The target was the CENP-V/GFA domain-containing protein from Marivivens niveibacter.

Target sequence: MEGYHAGGCQCGRVRYRISNMMDNGHACHCRMCQKASGSLVMFWVSCPVSNLTWTRNMPEVFSSSDIAERSFCRDCGTTLTFRRIGRPHVSISIASLDKPQDVPLKFVWGVEARTDHFDMLDTVPSHKSDMDFITTEQAVLTSHQHPDHET

Starting minibinder sequence: STEQKIEDLIDFAFDHALGNAKLAMSIIASIIQDYPKFAEELKQYIENGDYTEEEAREIIREVLRKVYAEKAKQ

Folding the sequences together gives this model.
């Protein structure tokens, strides 16, 4: 994973850049990751702590245990990082990268907490969400999401 | 450097494995699955012995050196 990868929170308040991305992209189903994200799974990739640079503001930090910290945006809530205090690596939310598709997955962690929802994804009906925001009697929706690039 | 990338992966694996040598080796085998010859080498170590953390770190280090040498050819 050569080069620089940029990302940040949904609203754009907090942004970062990483280099020397480790080849350890993975999913985690553990209960702590579920609670931290409000999702039934999180996706992580790591880099050395020294290769993570906050390029816009600093995130808020939650001490999730005596030895672990999770960072997030105080304005929009996006979970950004997980780290063990004193260890040389930090995990970054793949979903917070500007190009999350650049990270291949290598393994799945926390499988004892995996819910049956993941067995159902290929069997329940599916719909596209790209049907355009059709103008109705309500106002046309304007996204408050930061673009998937540096500004 | 390649040696630093190797140490970072080893540290990651042992932190997740909470010091368990066989689990750390299993995590590394998953990470290098695109190099099946070397992933299988680790699996054979897992099946055929018990290792201290220090021994397992050295085994992983040697295997990862082979992986990175193979990557450099590509």
């Amino acid at each position: 994973m050569e080069g620089y990868h940029a990302g940040g929170c949904q609203c754009g308040r907090v942004r970062y850049r990483i280099s020397n991305m480790m080849d350890n992209g993975h999913a985690c189903h553990c209960r702590m990751c579920q609670k931290a994200s409000g999702s039934l799974v999180m996706f992580w990739v790591s880099c050395p702590v020294s290769n993570l640079t906050w390029t816009r503001n600093m995130p808020e930090v939650f001490s999730s245990s005596d030895i672990a910290e999770r960072s997030f945006c105080r304005d929009c809530g996006t979970t950004l990082t997980f780290r063990r205090i004193g260890r040389p690596h930090v995990s970054i939310s793949i979903a917070s990268l500007d190009k999350p598709q650049d990270v291949p997955l290598k393994f799945v962690w926390g499988v004892e907490a995996r819910t049956d929802h993941f067995d159902m994804l290929d069997t329940v009906p599916s719909h596209k969400s790209d049907m355009d925001f059709i103008t109705t009697e309500q106002a046309v929706l304007t996204s408050h999401q930061h673009p998937d690039h540096e500004t | 450097s390649t040696e630093q990338k190797i140490e970072d992966l080893i540290d990651f694996a042992f932190d997740h494995a909470l010091g368990n040598a066989k689990l750390a080796m299993s995590i590394i085998a998953s990470i290098i699955q695109d190099y099946p010859k070397f992933a299988e080498e680790l699996k054979q170590y897992i099946e055929n012995g018990d290792y201290t953390e220090e021994e397992a770190r050295e085994i992983i280090r040697e295997v990862l050196r082979k992986v990175y040498a193979e990557k450099a050819k590509q």

All structures and changes in binding described here came from computational prediction, not measurement.

## Step 1: D8R and L9F

The D8R/L9F variant was predicted to bind far more weakly than the starting design, which remained the incumbent. Asp8 and Leu9, in the binder's first helix, had both rested against target Met22. The mutations reversed one charge and enlarged both side chains, but with no reliable placement of the binder, neither could be singled out.

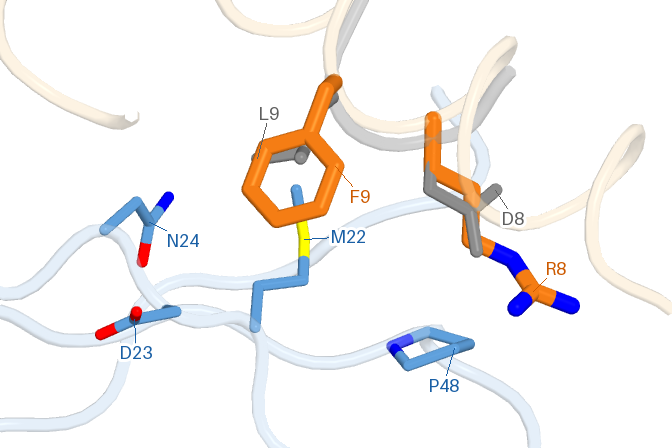
L9F and D8R near target Met22, Asp23, Asn24 and Pro48, with old side chains gray, new ones orange and target residues blue. Each close-up shows one of several predicted models, with close polar atoms joined by dashes; the discussion ignores those that don't recur across predictions.

## Step 2: L18D and I31D

With L18D and I31D, predicted engagement of the target waned sharply, and the pair was dropped. Binder Leu18, in a loop, had only grazed target Arg84, while Ile31 in helix 2 had packed against target Asn24 and Phe107. The new binding geometry was uncertain, but a charged carboxylate was plausibly a poor substitute for hydrocarbon beside an aromatic ring.

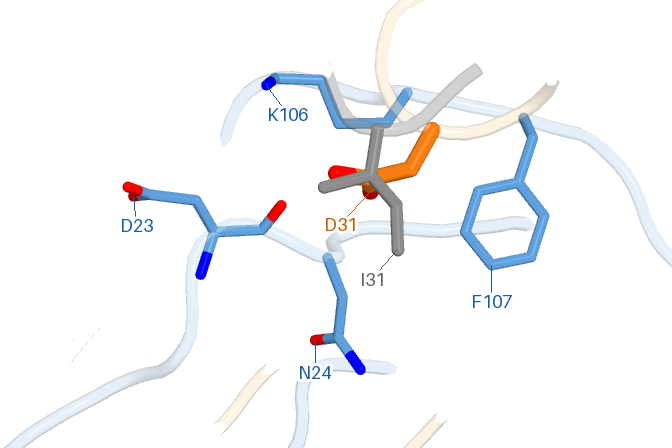
I31D with target Asp23, Asn24, Lys106 and Phe107.

## Step 3: L9G and I31Y

After L9G and I31Y, the binder was expected to hold the target far more loosely than the incumbent did. No dependable complex emerged, and neither mutation was kept. Glycine removed the side chain that had met target Met22 and may have destabilized helix 1, while tyrosine may have been too bulky for Ile31's place against target Asn24 and Phe107.

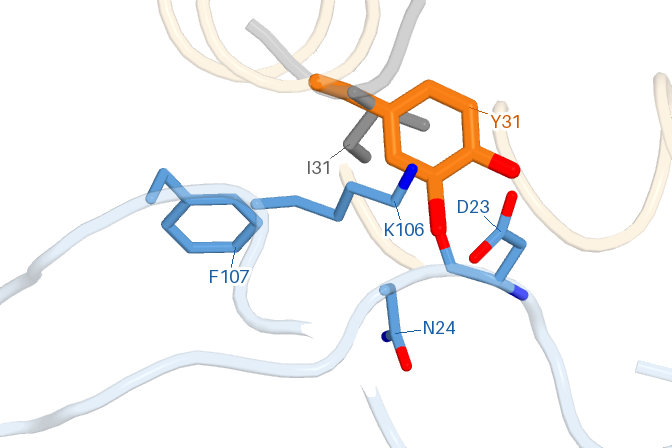
I31Y beside target Asp23, Asn24, Lys106 and Phe107.

## Step 4: L9Q and F12Y

The L9Q/F12Y variant bound less tightly than the incumbent in the prediction and was set aside. Binder Phe12, in helix 1, had contacted target Met22, Asn24, His26, His89 and Phe107. Tyr12 hydrogen-bonded to His26 and reached target Ser46, but lost His89, and Gln9 merely brushed Met22 and its neighbors. Binder Ser30 picked up target Phe107, yet the new contacts apparently did not repay the lost packing.

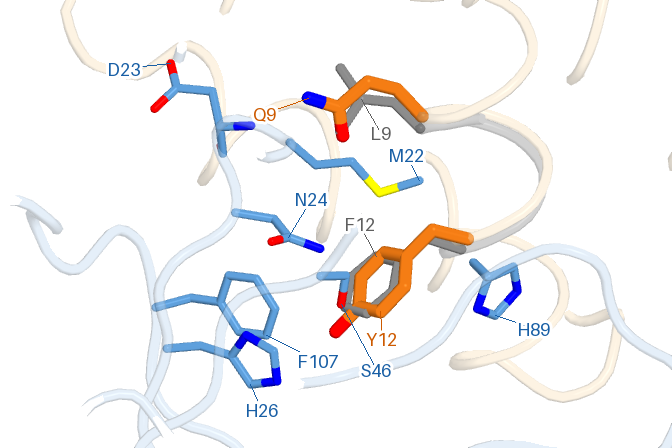
F12Y and L9Q among target Met22, Asp23, Asn24, His26, Ser46, His89 and Phe107.

## Step 5: L23A and D34N

Against the incumbent, the L23A/D34N variant came out weaker in predicted binding and was discarded. Shortening Leu23 in binder helix 2 removed its contact with target Trp109, and neutralizing loop residue Asp34 removed its salt bridge to target Lys106. Binder Lys5 also lost a salt bridge to target Glu2. Any of these losses could have contributed.

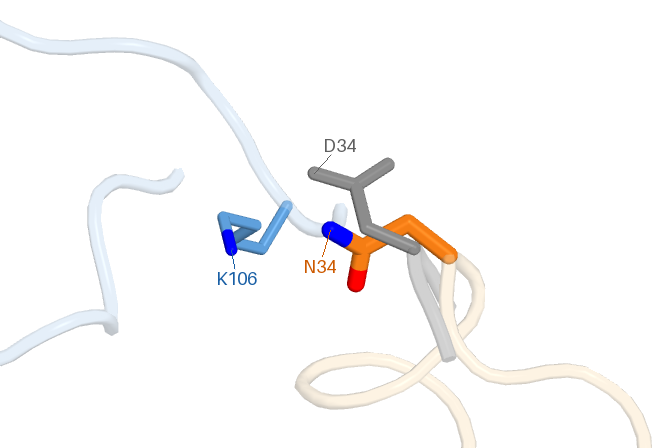
D34N next to target Lys106.

## Step 6: D8S and D34N

D8S with D34N reduced predicted engagement, leaving the incumbent in place. Binder Asp8 had touched target Met22 and Asp34 had paired with target Lys106, but the variant could not be placed with confidence. Both losing designs with Asn34 lacked that acidic partner for the lysine, which suggested, without isolating it, that the charge mattered.

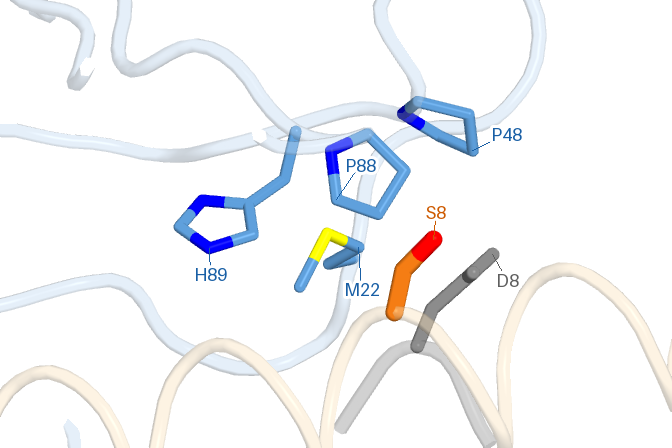
D8S near target Met22, Pro48, Pro88 and His89.

## Step 7: H16I and I31H

After H16I and I31H, the modelled hold on the target was far looser, and the pair was rejected. His16 in binder helix 1 had lain against target Trp109, and Ile31 against target Asn24 and Phe107. There was no trustworthy structure to inspect, though histidine, like aspartate and tyrosine before it, may have been a poor match for an aliphatic site at position 31.

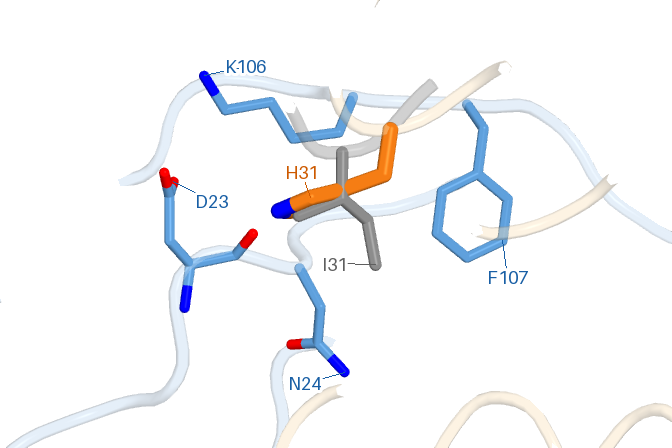
I31H with target Asp23, Asn24, Lys106 and Phe107.

## Step 8: K5L and F12G

The K5L/F12G variant was predicted to bind less tightly than the incumbent and went no further. Binder Leu5 could not replace Lys5's salt bridge to target Glu2, and Gly12 kept only glancing contact with target Met22 and His89. Binder Asp11 and His16 gained contacts with target His89 and His26, respectively, but Asp15 lost His89 and Asp34 lost target Lys106. Removing the central ring seemed to have unsettled the surrounding interface.

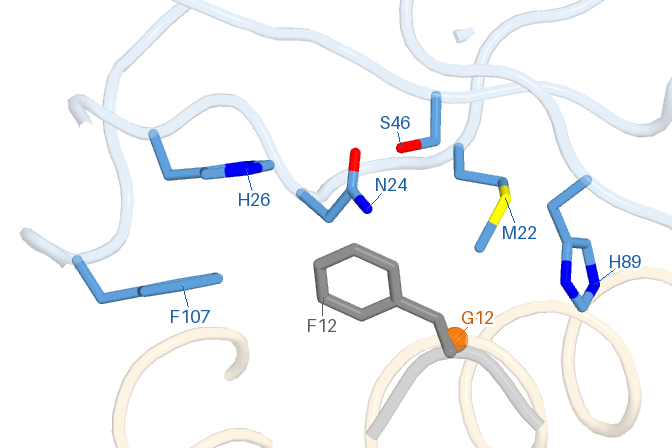
F12G amid target Met22, Asn24, His26, Ser46, His89 and Phe107.

## Step 9: L9Y and L64M

Set against the incumbent, the L9Y/L64M variant was predicted to bind tighter, and it became the new incumbent. Binder Tyr9 kept leucine's packing on target Met22 and added a hydrogen bond to the backbone of target Asp23. Position 64, in helix 4, had no stable target contact before or after, so tyrosine's combination of ring and hydroxyl was the likelier, though unisolated, cause.

Elsewhere, binder Ser30 and Gln33 gained packing on target Phe107 and Lys106, respectively. Binder Asp8 left Met22, Ile31 left Phe107, and Asp34 came near the like charge of Asp23.

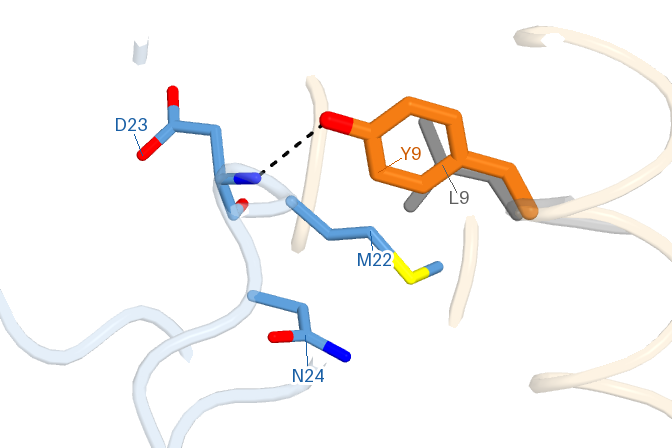
L9Y beside target Met22, Asp23 and Asn24.

## Step 10: F12W and H16M

Computed engagement intensified with F12W and H16M, and both were carried forward. Binder Trp12 retained phenylalanine's partners except target His26. Met16 covered His26 and target Phe107 as well as Trp109, which His16 had already touched; a flexible, nonpolar chain plausibly fitted well among these rings. Binder Asp15 also gained a salt bridge to target Arg84, and Ile31 packed against target Lys106 and Phe107.

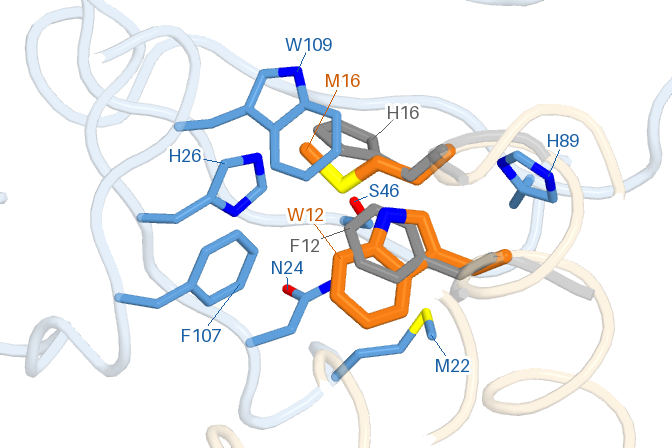
F12W and H16M with target Met22, Asn24, His26, Ser46, His89, Phe107 and Trp109.

## Step 11: D11L and S30Q

After D11L and S30Q, the binder was expected to hold on about as tightly as the incumbent, which stayed. In helix 1, Leu11 packed against target Pro88 and His89, which Asp11 had only skimmed. In helix 2, Gln30 met target Phe107 as serine had. Binder Asp34 again approached target Asp23, and that repulsion may have offset the added packing.

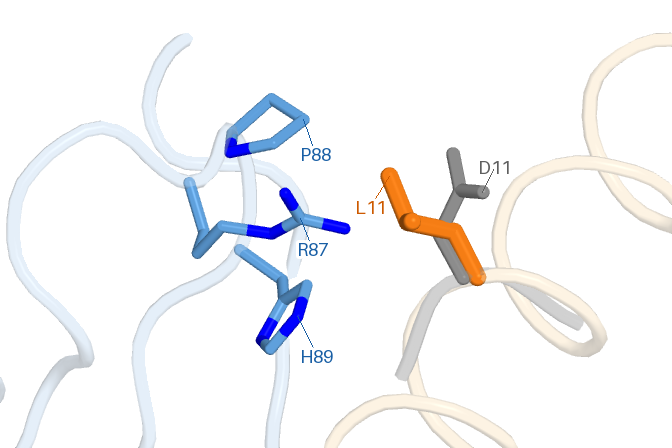
D11L near target Arg87, Pro88 and His89.

## Step 12: Y9A and D11N

The Y9A/D11N variant bound far less tightly in the prediction and was not kept. Binder Ala9 lost both the packing on target Met22 and the hydrogen bond to target Asp23, while Asn11 remained marginal at target His89. Binder Asp15 also lost its packing and salt bridge with target Arg84. Since Asp11 had contributed little contact, removal of the tyrosine was the more probable cause.

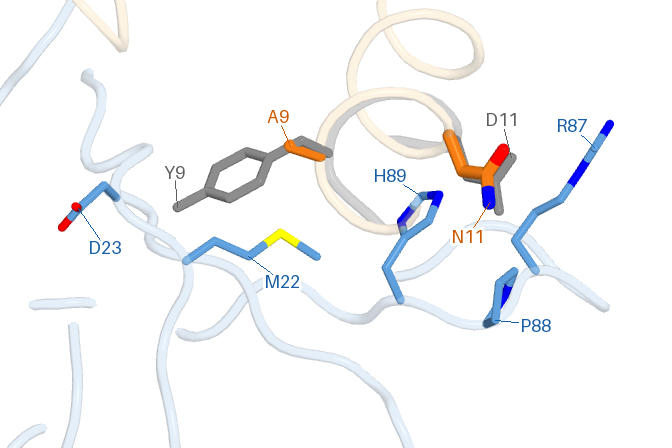
D11N and Y9A with target Met22, Asp23, Arg87, Pro88 and His89.

## Step 13: L18D, I31G and Q33P

Compared with the incumbent, the L18D/I31G/Q33P variant was far weaker in modelled binding and was dropped. Binder Leu18 had been peripheral, but Ile31 had contacted target Asn24, Lys106 and Phe107, and loop residue Gln33 had hydrogen-bonded to the Lys106 backbone. Glycine and proline could not supply those side-chain interactions and may have distorted the end of helix 2, although no reliable complex was available to confirm this.

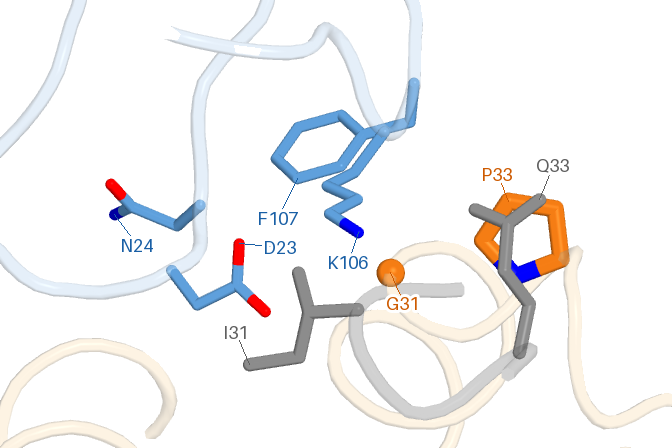
I31G and Q33P near target Asp23, Asn24, Lys106 and Phe107.

## Step 14: D11S and D15H

With D11S and D15H, predicted engagement fell steeply, so the incumbent stood. Asp15 in binder helix 1 had formed salt bridges with target Arg84 and Arg87 and a hydrogen bond with target His89. His15 still hydrogen-bonded to both arginines, but lost the salt bridges and His89, while Ser11 made only faint contact. Binder Met16 and Ser30 also lost target His26 and Phe107, respectively. Hydrogen bonds apparently could not replace a negative charge at this basic patch.

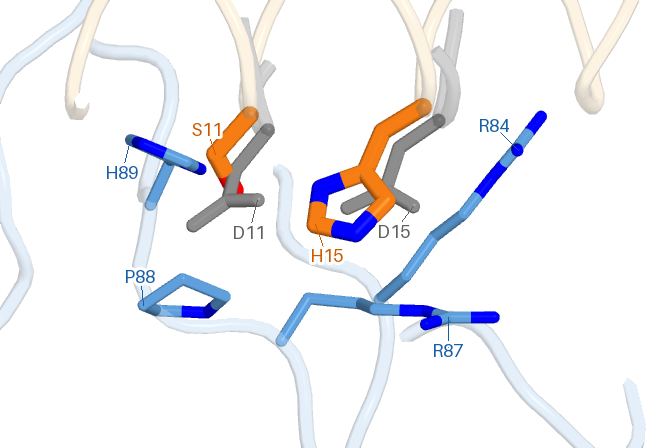
D15H and D11S beside target Arg84, Arg87, Pro88 and His89.

## Step 15: W12F, M16L and Q33H

After W12F, M16L and Q33H, the computed hold on the target roughly matched the incumbent's, and none was adopted. Binder Phe12 regained target His26 as Leu16 gave it up, so the two positions together covered the same residues. Binder His33 packed against target Lys106 in place of glutamine's hydrogen bond, and Ile31 lost that lysine. The exchanges seemed to balance.

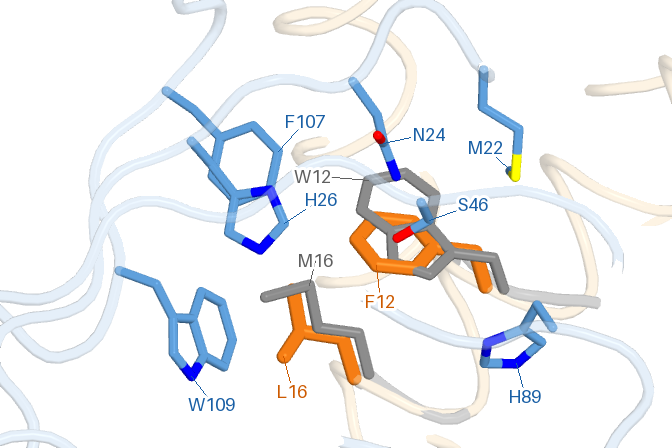
W12F and M16L among target Met22, Asn24, His26, Ser46, His89, Phe107 and Trp109.

## Step 16: K5E, D11V and F14M

The K5E/D11V/F14M variant was predicted to bind more tightly and became the incumbent. Binder Val11 packed against target Pro88, a nonpolar ring better suited to valine than to aspartate. Positions 5 and 14, also in helix 1, made no lasting target contact before or after. Because Leu11 had reached Pro88 without a net gain, the contacts did not fully explain this result.

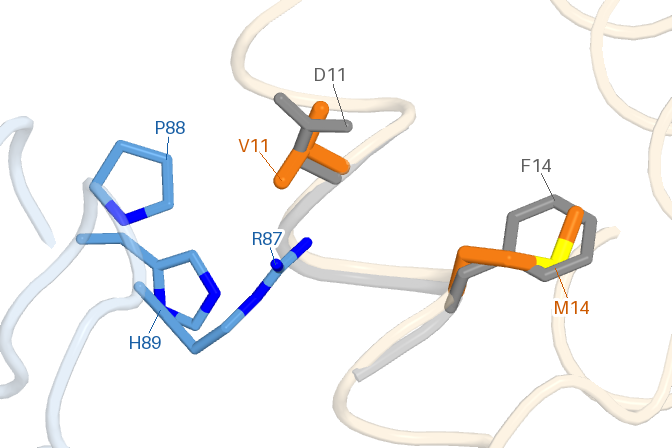
D11V and F14M with target Arg87, Pro88 and His89.

## Step 17: S30D, I31L and Q33N

The S30D/I31L/Q33N variant and the incumbent were predicted to bind about equally, and the incumbent was retained. Binder Asp30 still touched target Phe107, and Leu31 kept all three of isoleucine's partners, consistent with a preference for an aliphatic chain of that size. The shorter Asn33 lost the hydrogen bond to the backbone of target Lys106 without an evident net cost.

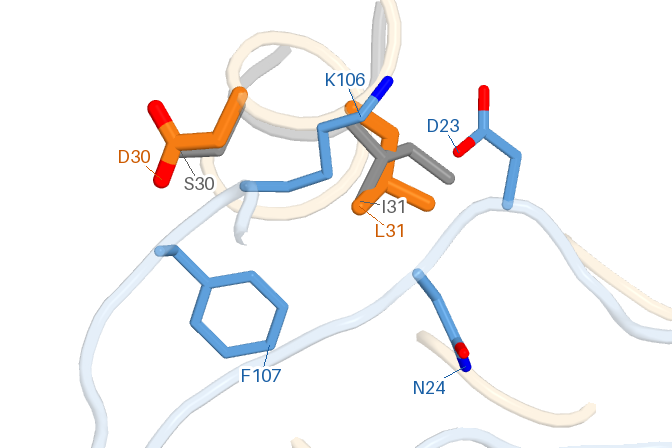
I31L and S30D near target Asp23, Asn24, Lys106 and Phe107.

## Step 18: M16F and S30D

Predicted engagement was essentially unchanged by M16F and S30D, and neither was taken up. Binder Phe16 covered target His26, Phe107 and Trp109 as methionine had, and Asp30 kept serine's contact with Phe107. Smaller shifts may have cancelled: binder Asp8 gained target Pro48, and Ile31 traded packing on target Lys106 for a backbone hydrogen bond, while Asp15 lost packing on target Arg84 and Ile27 on Trp109.

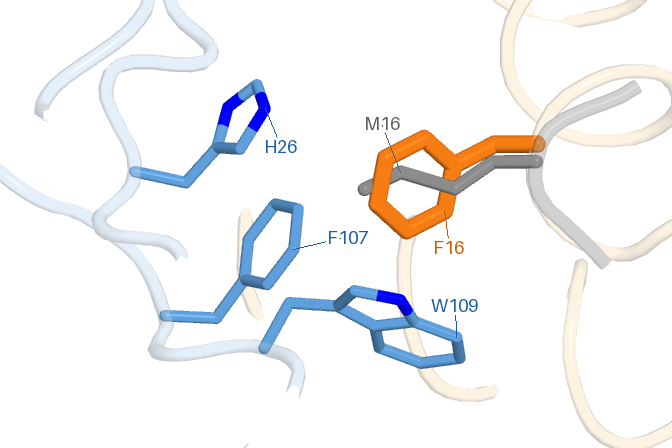
M16F against target His26, Phe107 and Trp109.

## The final design

The best design came from step 16 and carried K5E, L9Y, D11V, F12W, F14M, H16M and L64M. It had a confidently modelled interface and was predicted to bind far better than the start.

Final sequence: STEQEIEDYIVWAMDMALGNAKLAMSIIASIIQDYPKFAEELKQYIENGDYTEEEAREIIREVMRKVYAEKAKQ

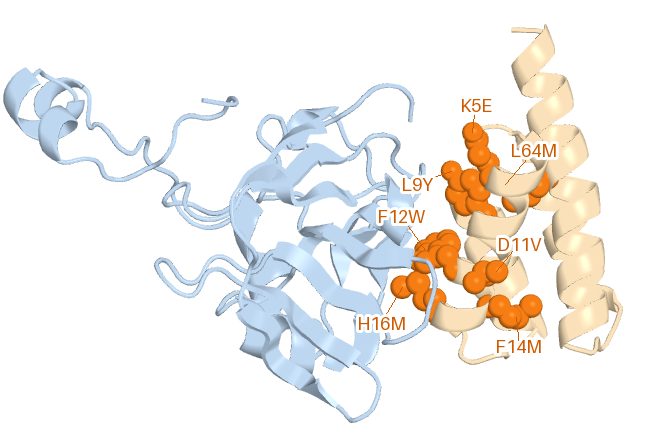
The final complex, with the target pale blue, the binder pale orange and side chains that differ from the start as orange spheres.

## What the target wanted

The predictions favored a largely nonpolar face on binder helices 1 and 2, although mutations always came in groups and individual contributions remained inferences. That face had tyrosine at 9 to meet target Met22 and Asp23, tryptophan or phenylalanine at 12, and methionine, leucine or phenylalanine at 16 against target Phe107 and Trp109. Aliphatic residues at 23, 27 and 31 completed it, with isoleucine or leucine preferred at 31. Valine at 11 added contact with target Pro88.

Acidic binder residues flanked this face, Asp15 by target Arg84, Arg87 and His89, and Asp34 by target Lys106. Binder positions 30 and 33 tolerated several polar side chains. The predictions disfavored designs that removed either flanking charge, cut position 9, 12 or 23 down to glycine or alanine, or put aspartate, tyrosine, histidine or glycine at 31.